# Editing a nanobody against a cyanobacterial type IV pilin-like protein

The starting design is a 114-residue nanobody that sits against a helical face of a type IV pilin-like G/H family protein from Cyanophyceae. The structures and binding outcomes here are all predictions, with no experimental measurements behind them.

Target sequence: MLKCGPVKQSAVEENIESINLAQEAHFSEKKSFANDFNKLGIRLQKQGDDYEYSTRATSSAAFSYGISQSKGLNSYVGAVFVVPATGVKSKAAATREMTTVTILCQANAPGAMKPVEPAYQNGEVACGSNTTEIYRYSP

Starting nanobody: QVQLVESGGGLVQAEGSLRLSCLVSGDISGVRAMGWYRQAPGKQREFVARIFGNGALQYADSVRGRFTISKDNSKKTLYLQMGSLQPEDTAVYYCRLLSRGDYWGQGTQVTVSS

Computed backbone of the complex, before any changes:
Amino acid sequence: MLKCGPVKQSAVEENIESINLAQEAHFSEKKSFANDFNKLGIRLQKQGDDYEYSTRATSSAAFSYGISQSKGLNSYVGAVFVVPATGVKSKAAATREMTTVTILCQANAPGAMKPVEPAYQNGEVACGSNTTEIYRYSP
Amino acid sequence: QVQLVESGGGLVQAEGSLRLSCLVSGDISGVRAMGWYRQAPGKQREFVARIFGNGALQYADSVRGRFTISKDNSKKTLYLQMGSLQPEDTAVYYCRLLSRGDYWGQGTQVTVSS
């Protein structure tokens, strides 16, 4: 389709984004998150990659990790949360709608320490301690 | 800024085929993912298919084997080839592009008659 421009995201960010988007799709279709990559149907780009990837799920969230295998590289954690749909417009539906919010967080310091997971608290999705938000979005 | 315009929808008989197009205009640098979603009347929008920045493809289970997502970089166009269409595929189909921003088209109606 479209060629990527001269600015390109790092491979680790692309891989975690792929996992997050696959979890978003899994929830849209199955109303649950997947606990392993086999159920997501994606392939990660791992050649030359100094990261180890994993995913885990709860009933209301999926978390995805890129753990640095190099002392000079920062680890990443992403999440997909189930949240109330923004802008419920009609009482006639009488149905509480849910959607997802996706966030990617980067550890502030390099190394292999597992980053603190993002949280959904008091109606807000946010990165955990000692991590910085790279981006967020929802379908 | 980016704009997306879907086309190719219409009325088709069951077991038929359609190809949807999504023309992308504007700043397309840094594309991370692009894909198709659909929304049937009275239902939430659901994922159909996508291409990731690294070239990986993903399909919803309900369309795997019947739909094919592809792109033409020279035409700045994303495609969804839909085969073996069934009435339950009836929906408005939306193109989505995730880059520095998150962009959606206005949708194109697909109606599959039995």

Numbering runs sequentially along each chain and follows no antibody scheme. The binder's Arg50 and Phe52 in CDR2, together with Leu98 in CDR3, gather around target Leu21. Nearby, target Glu24 forms salt bridges with binder Arg50 and Arg96 and a hydrogen bond with framework Tyr37. CDR1 reaches the target's N-terminal stretch around Leu2, while CDR3 rests on target Tyr137.

Each mutant is compared with the parent sequence, meaning the best design up to that point.

## S29N, G53L and L57F

Upon these edits, the complex is predicted to form about as readily as before. Binder position 29 has no lasting contact in either form, and Leu53 gives up the glycine's faint touch on target Glu14. Phe57 only grazes target Gly41, Ile42 and Arg43, so the added hydrophobic bulk seems to find little to bury itself against. The parent sequence stays.

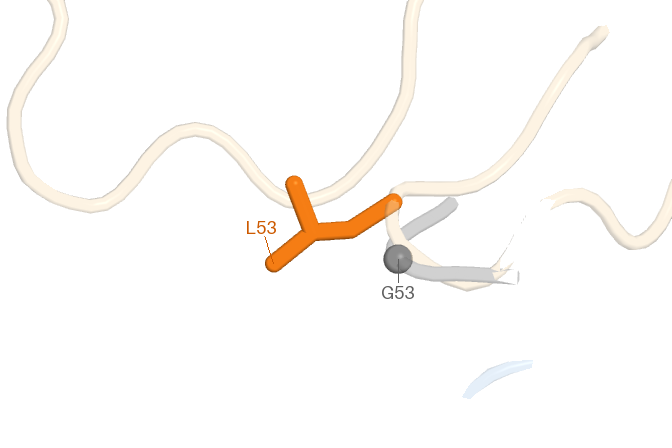
G53L has no target residue near enough to draw; close-ups show the old side chain in gray, the new one in orange and target residues in blue. Each close-up shows one of several predicted models, with close polar atoms joined by dashes; the text counts only contacts that most of the models share.

## S29D

The predicted effect of S29D on binding is neutral. Like serine and asparagine, aspartate at this CDR1 position makes no steady contact with the target. Small polar residues appear interchangeable here, and the edit is not kept.

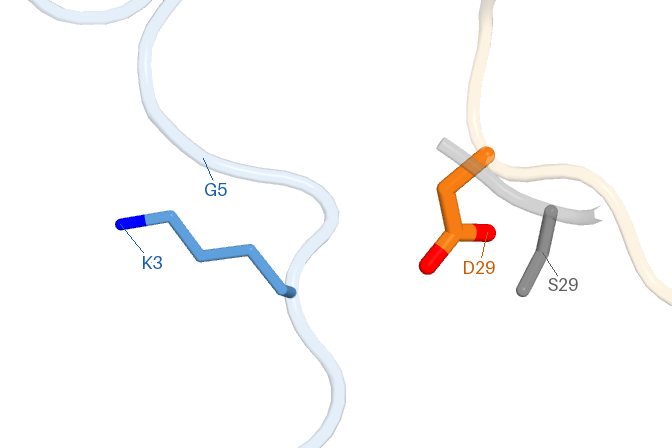
S29D is shown with target Lys3 and Gly5.

## G30F and A33E

When G30F and A33E are applied, contact with the target is expected to weaken. In the parent's CDR1, Gly30 brushes target Val7 and Ala33 brushes target Leu21. The mutant cannot be placed reliably, so any explanation is a guess: the ring may crowd the loop, or the carboxylate may sit poorly beside a leucine. Both edits are dropped.

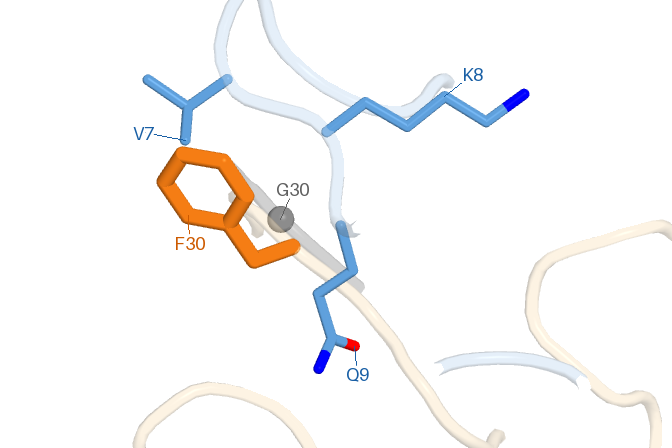
G30F is overlaid on the parent's pose, with target Val7, Lys8 and Gln9.

## R50K, F52E and Q58E

With these CDR2 edits in place, predicted binding falls sharply. Binder Arg50 had lain against target Leu21, hydrogen-bonded to its backbone and paired with Glu24. Phe52 had covered target Ser18 and Leu21, and Gln58 had met target Ala22 and Ile42.

No dependable arrangement emerges for the mutant, which is discarded. Lysine keeps the charge but lacks arginine's broad hydrogen-bonding group, and the new glutamates would face an already acidic helix. Either could contribute.

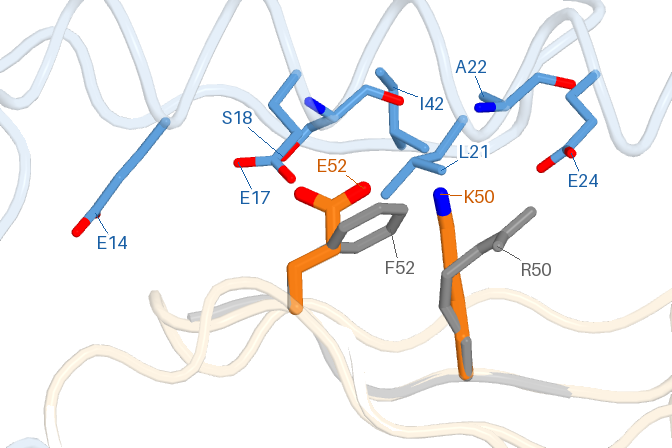
R50K and F52E are overlaid on the parent's pose, with target residues including Glu17, Ser18, Leu21 and Glu24.

## N54D and D102Y

For N54D with D102Y, modelled binding deteriorates relative to the parent sequence. Asn54 in CDR2 had skimmed target Glu14, Ser18 and nearby residues, while Asp102 in CDR3 leaned on target Tyr137. The mutant's placement is uncertain. Repulsion between Asp54 and target Glu14 is plausible, as is crowding by Tyr102, and neither edit is kept.

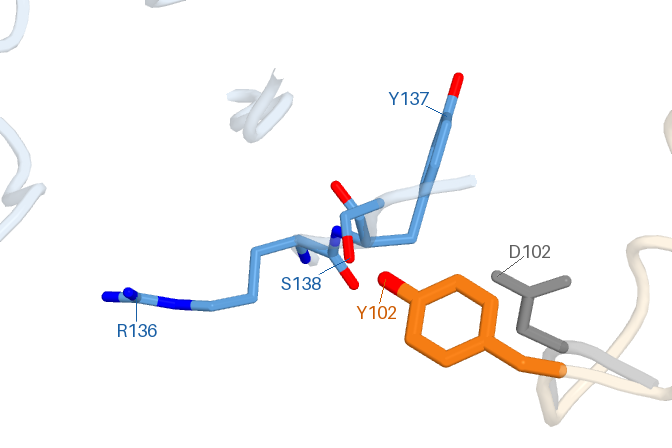
D102Y is overlaid on the parent's pose, with target Arg136, Tyr137 and Ser138.

## F52R and Q58V

Upon F52R and Q58V, the complex is predicted to form less readily. The edits put a charge where binder Phe52 covered target Leu21 and shorten the side chain that reached target Ala22 and Ile42. Lost nonpolar packing is a reasonable inference, although the new model is too uncertain to confirm it. The parent sequence stands.

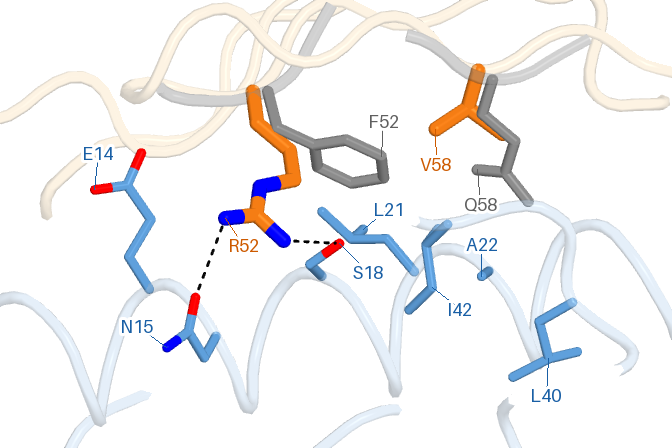
F52R and Q58V are shown with target residues including Ser18, Leu21, Ala22 and Ile42.

## I28T, S29F and S99G

The computed effect of these edits on binding is detrimental. Of the original binder residues, only Ile28 has a steady partner, target Leu2. Threonine offers less hydrophobic surface, Phe29 may be left exposed, and Gly99 could loosen CDR3. The mutant settles into no trustworthy pose and is set aside with the cause unresolved.

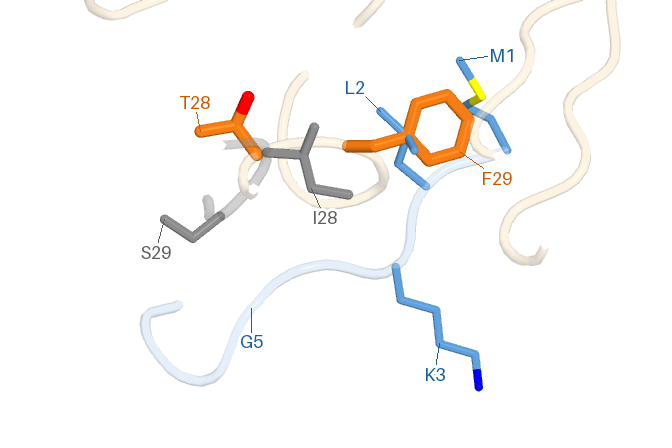
I28T and S29F are overlaid on the parent's pose, with target Met1, Leu2, Lys3 and Gly5.

## M34F, Q58M and D102V

When these edits are applied, predicted binding persists essentially unchanged. Binder Phe34 loses the methionine's contact with target Leu2. Met58 keeps target Ala22 and trades Ile42 for Ala25, while Val102 rests on target Tyr137 as the aspartate did. The changes may each be minor or may cancel out, and none is carried forward.

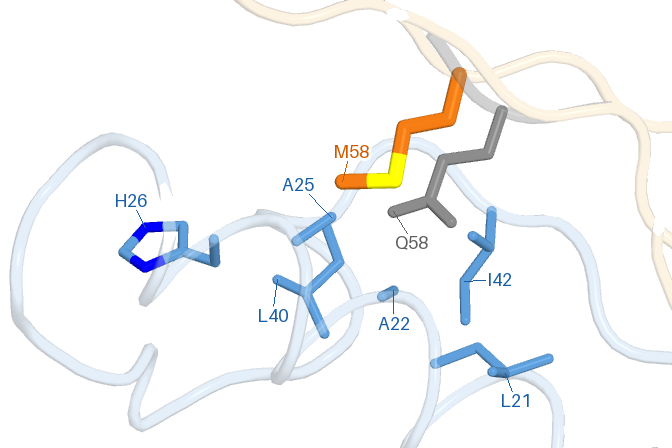
Q58M is shown with target residues including Leu21, Ala22, Ala25 and Ile42.

## A33P and D102S

With A33P and D102S in place, predicted binding rises. Where binder Ala33 hardly reached target Leu21, Pro33 presses against both Leu21 and Glu17. Ser102 retains only a light touch on target Tyr137. The nanobody shifts, bringing its Val2 onto target Gly5 and Pro6, and its Arg32 gains packing on target Lys8 while losing it on Glu17.

Proline adds compact nonpolar surface and may stiffen CDR1, while losing Asp102 removes a negative charge facing a target patch rich in glutamates. The credit cannot be divided, and both edits enter the parent sequence.

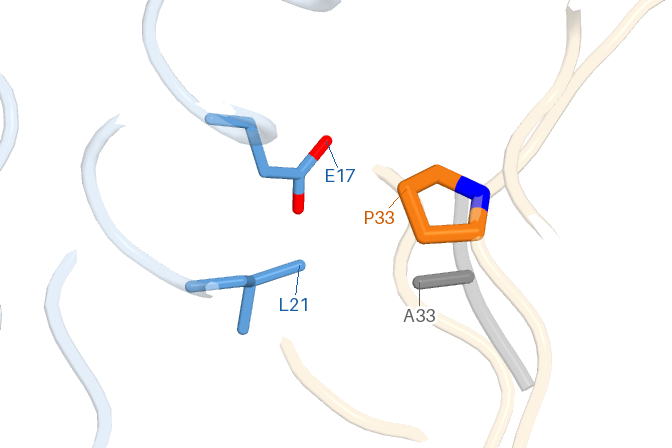
A33P is shown with target Glu17 and Leu21.

## G26A and G101A

For G26A with G101A, computed binding is weaker than that of the parent sequence. Binder Gly26 had grazed target Cys4, and Gly101 target Tyr135; neither alanine holds a contact. Binder Val2 also leaves target Gly5 and Pro6, and Tyr37 leaves target Pro139. The methyl groups may alter loop shapes that glycine allowed. Both edits are dropped.

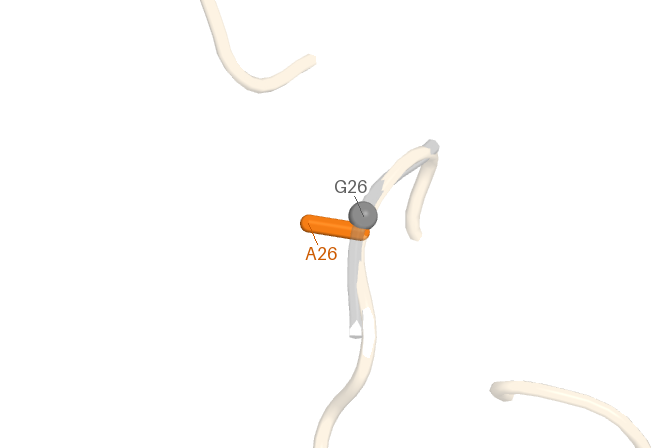
G26A is shown with the parent overlaid on the new pose and no target residue close enough to draw.

## V31I and G101E

Upon V31I and G101E, the complex is expected to form less readily. Binder Ile31 just reaches target Glu14, whereas valine had no steady partner, and Glu101 loses the glycine's slight contact with target Tyr135. The pose moves, pulling binder Val2 off target Gly5 and Pro6 and Arg32 off Lys8. Little seems to be gained in exchange, and the parent sequence is retained.

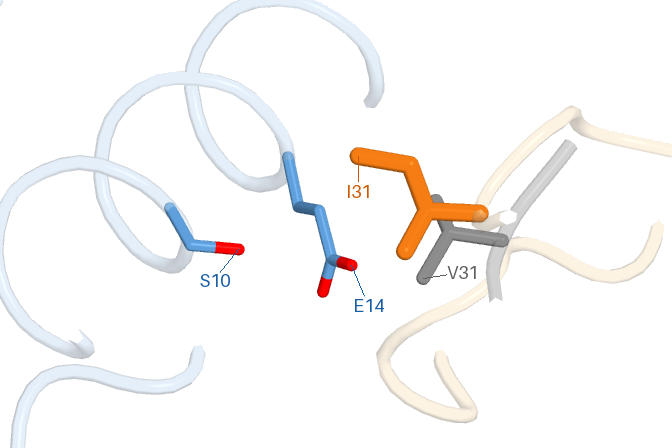
V31I is shown with target Ser10 and Glu14, with the parent overlaid on the new pose.

## D27S

The predicted effect of D27S on binding is favorable. Asp27 in CDR1 had only skimmed target Cys4, Gly5 and Pro6, and Ser27 has no steady contact, so the benefit looks indirect. Binder Arg32 leaves target Lys8 for a hydrogen bond with Gln9 and a salt bridge with Glu17, while Val2 releases target Gly5 and Pro6.

Removing a nearby negative charge may free the arginine to engage the helix. The result also suggests that the Val2 contacts are dispensable. D27S joins the parent sequence.

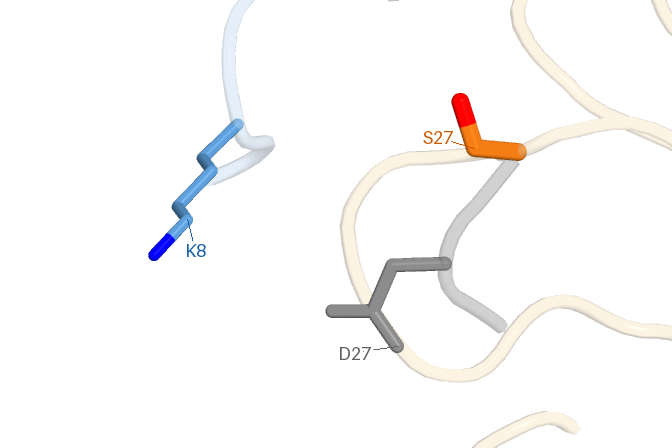
D27S is shown with target Lys8.

## V31I and F52I

When V31I and F52I are applied, contact with the target is predicted to weaken greatly. Binder position 31 has no steady partner before or after. Phe52 had spanned target Ser18, Leu21 and Ile42, but Ile52 holds only Leu21.

In the shifted pose, binder Tyr37 gains packing on target Pro139 but loses its hydrogen bond to Glu24. The bonds from binder Arg32 to target Gln9 and from binder Gln44 to target Glu97 also break. The smaller footprint and lost polar contacts may together explain the drop, and the mutant is discarded.

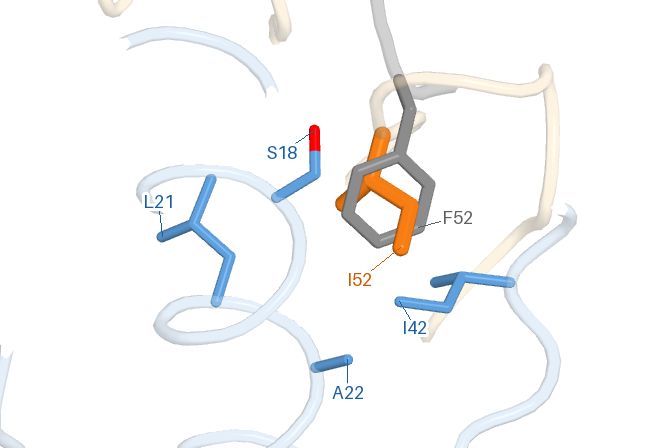
F52I is shown with target Ser18, Leu21, Ala22 and Ile42.

## F52I, G53S and G101E

With these edits in place, predicted binding rises sharply. Binder Ile52 sits against target Ser18 and Leu21, giving up Ile42. Ser53 hydrogen-bonds to target Glu17 through both backbone and side chain, where glycine had no steady contact. Glu101 merely brushes target Ser138, in place of the glycine's light touch on Arg136 and Tyr137.

The nanobody moves again: its Pro33 gains target Tyr137, Asn54 meets target Glu14, and the Phe47 backbone bonds to target Ser28. Binder Arg32 loses its bonds to target Gln9 and Glu17, and Gln44 its bond to target Glu97.

It is tempting to credit Ser53, since F52I and G101E each appeared in a poorer mutant. However, both of those also carried V31I, and G53S is not tested alone. All three edits pass into the parent sequence.

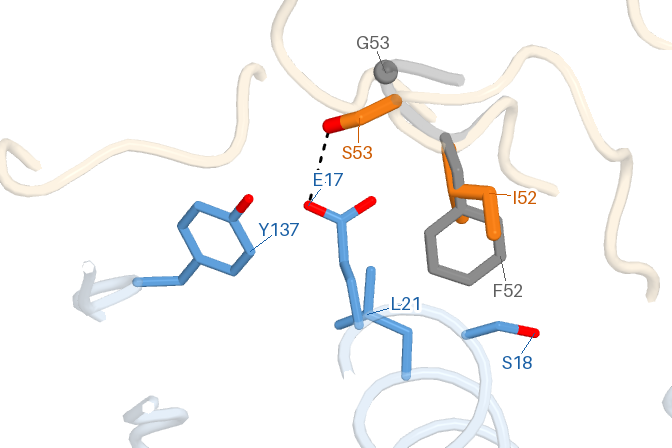
F52I and G53S are shown with target Glu17, Ser18, Leu21 and Tyr137, with the parent overlaid on the new pose.

## P33T, L98Q and S99L

For this trio, modelled binding deteriorates severely against the parent sequence. Binder Pro33 and Leu98 had each bridged target Leu21 and Tyr137, and Ser99 had paired backbone to backbone with target Ser138. The mutant has no reliable pose and is rejected. Putting polar side chains into that hydrophobic cluster is a likely cause, though Leu99 could also contribute.

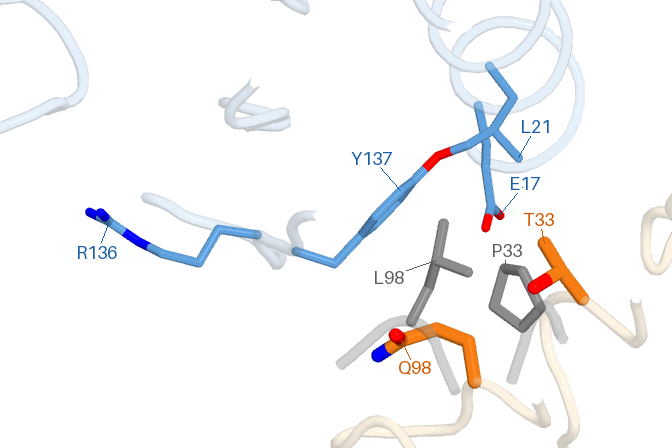
P33T and L98Q are shown with target Glu17, Leu21, Arg136 and Tyr137.

## R50F and R96N

Upon R50F and R96N, the complex is predicted to form far less readily. Binder Phe50 still touches target Leu21, but cannot supply the arginine's salt bridge to Glu24 or its hydrogen bond to the Leu21 backbone. Asn96 loses the bond that Arg96 made to the backbone of target Ser138.

The pose shifts, separating binder Pro33 from target Tyr137 and breaking the Ser53 backbone bond to target Glu17. New contacts, including a salt bridge from binder Arg32 to Glu17, apparently fail to compensate. Neither edit is kept.

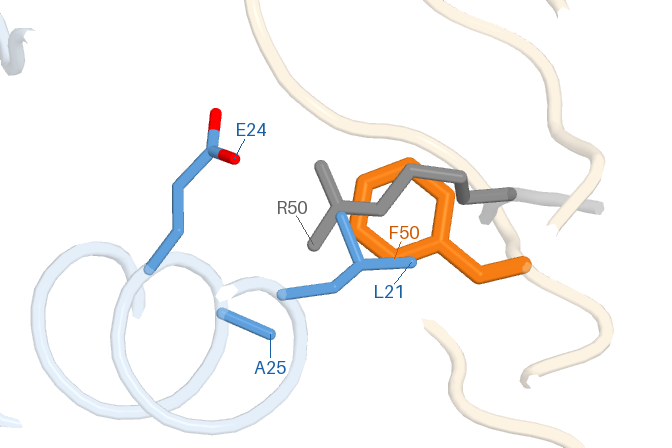
R50F is shown with target Leu21, Glu24 and Ala25.

## N54Y and R100Q

The computed effect of N54Y and R100Q on binding is detrimental. Binder Tyr54 keeps target Glu14 and adds Ser18. Gln100 preserves the backbone bonds to target Arg136 and Ser138, but loses the arginine's salt bridge with Glu133 and its packing along Arg136. Those losses may outweigh any relief from having two arginines close together, although the tyrosine cannot be cleared. The parent sequence stays.

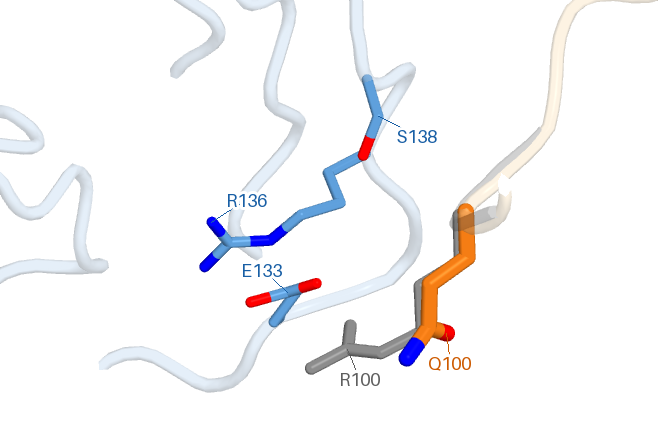
R100Q is shown with target Glu133, Arg136 and Ser138.

## S99R

When S99R is applied, predicted binding stays about level. Binder position 99 bonds to target Ser138 through its backbone, which arginine does just as serine did. Binder Arg100 and Ser102 gain hydrogen bonds to the Ser138 backbone, while Ser102 loses one to target Pro139. The rearrangement brings no evident net benefit, and the edit is not kept.

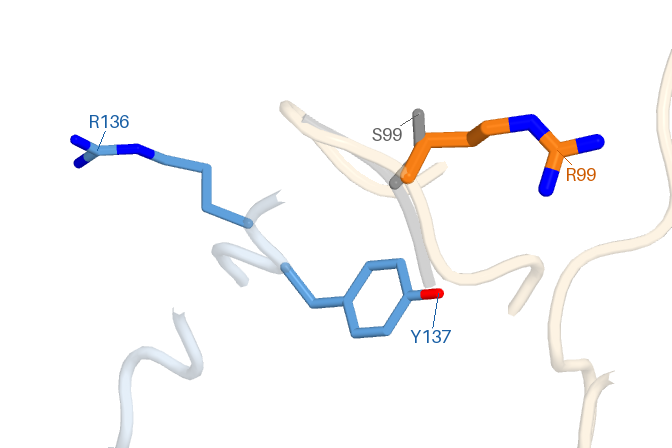
S99R is shown with target Arg136 and Tyr137.

## The final design and what the target wants

The best design is the mutant that added F52I, G53S and G101E to the earlier A33P, D102S and D27S. It is predicted to bind far better than the start, and its interface is modelled with confidence.

Final nanobody: QVQLVESGGGLVQAEGSLRLSCLVSGSISGVRPMGWYRQAPGKQREFVARIISNGALQYADSVRGRFTISKDNSKKTLYLQMGSLQPEDTAVYYCRLLSRESYWGQGTQVTVSS

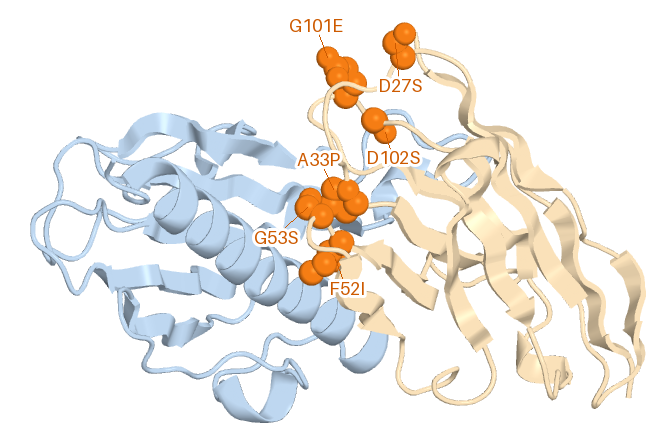
The final complex is shown with the target in pale blue, the binder in pale orange and the side chains that differ from the start as orange spheres.

The predictions favor a nonpolar center over target Leu21 and Tyr137, supplied by binder Pro33 and Leu98, with a hydrophobic residue at position 52 also covering Leu21. Isoleucine serves there alongside Ser53 and Glu101, but its value depends on context.

Around that center, they favor hydrogen-bond donors and positive charges matched to the target's glutamates: binder Arg50 and Tyr37 for Glu24, Ser53 for Glu17, and Arg100 for Glu133. CDR3 also pairs its backbone with target Arg136 and Ser138, supported by binder Arg96, while framework Phe47, Asp61 and Ser62 hold the target helix from Ala25 to Lys30.

Binder position 27 does better as serine than aspartate, position 29 accepts small polar residues, and position 99 takes serine or arginine. The warnings come from combined edits, so they are less certain for any single position. With that caveat, the predictions favor avoiding charge at position 52, polar replacements at 33 and 98, new acids in CDR2, and loss of the arginines at 50, 96 and 100.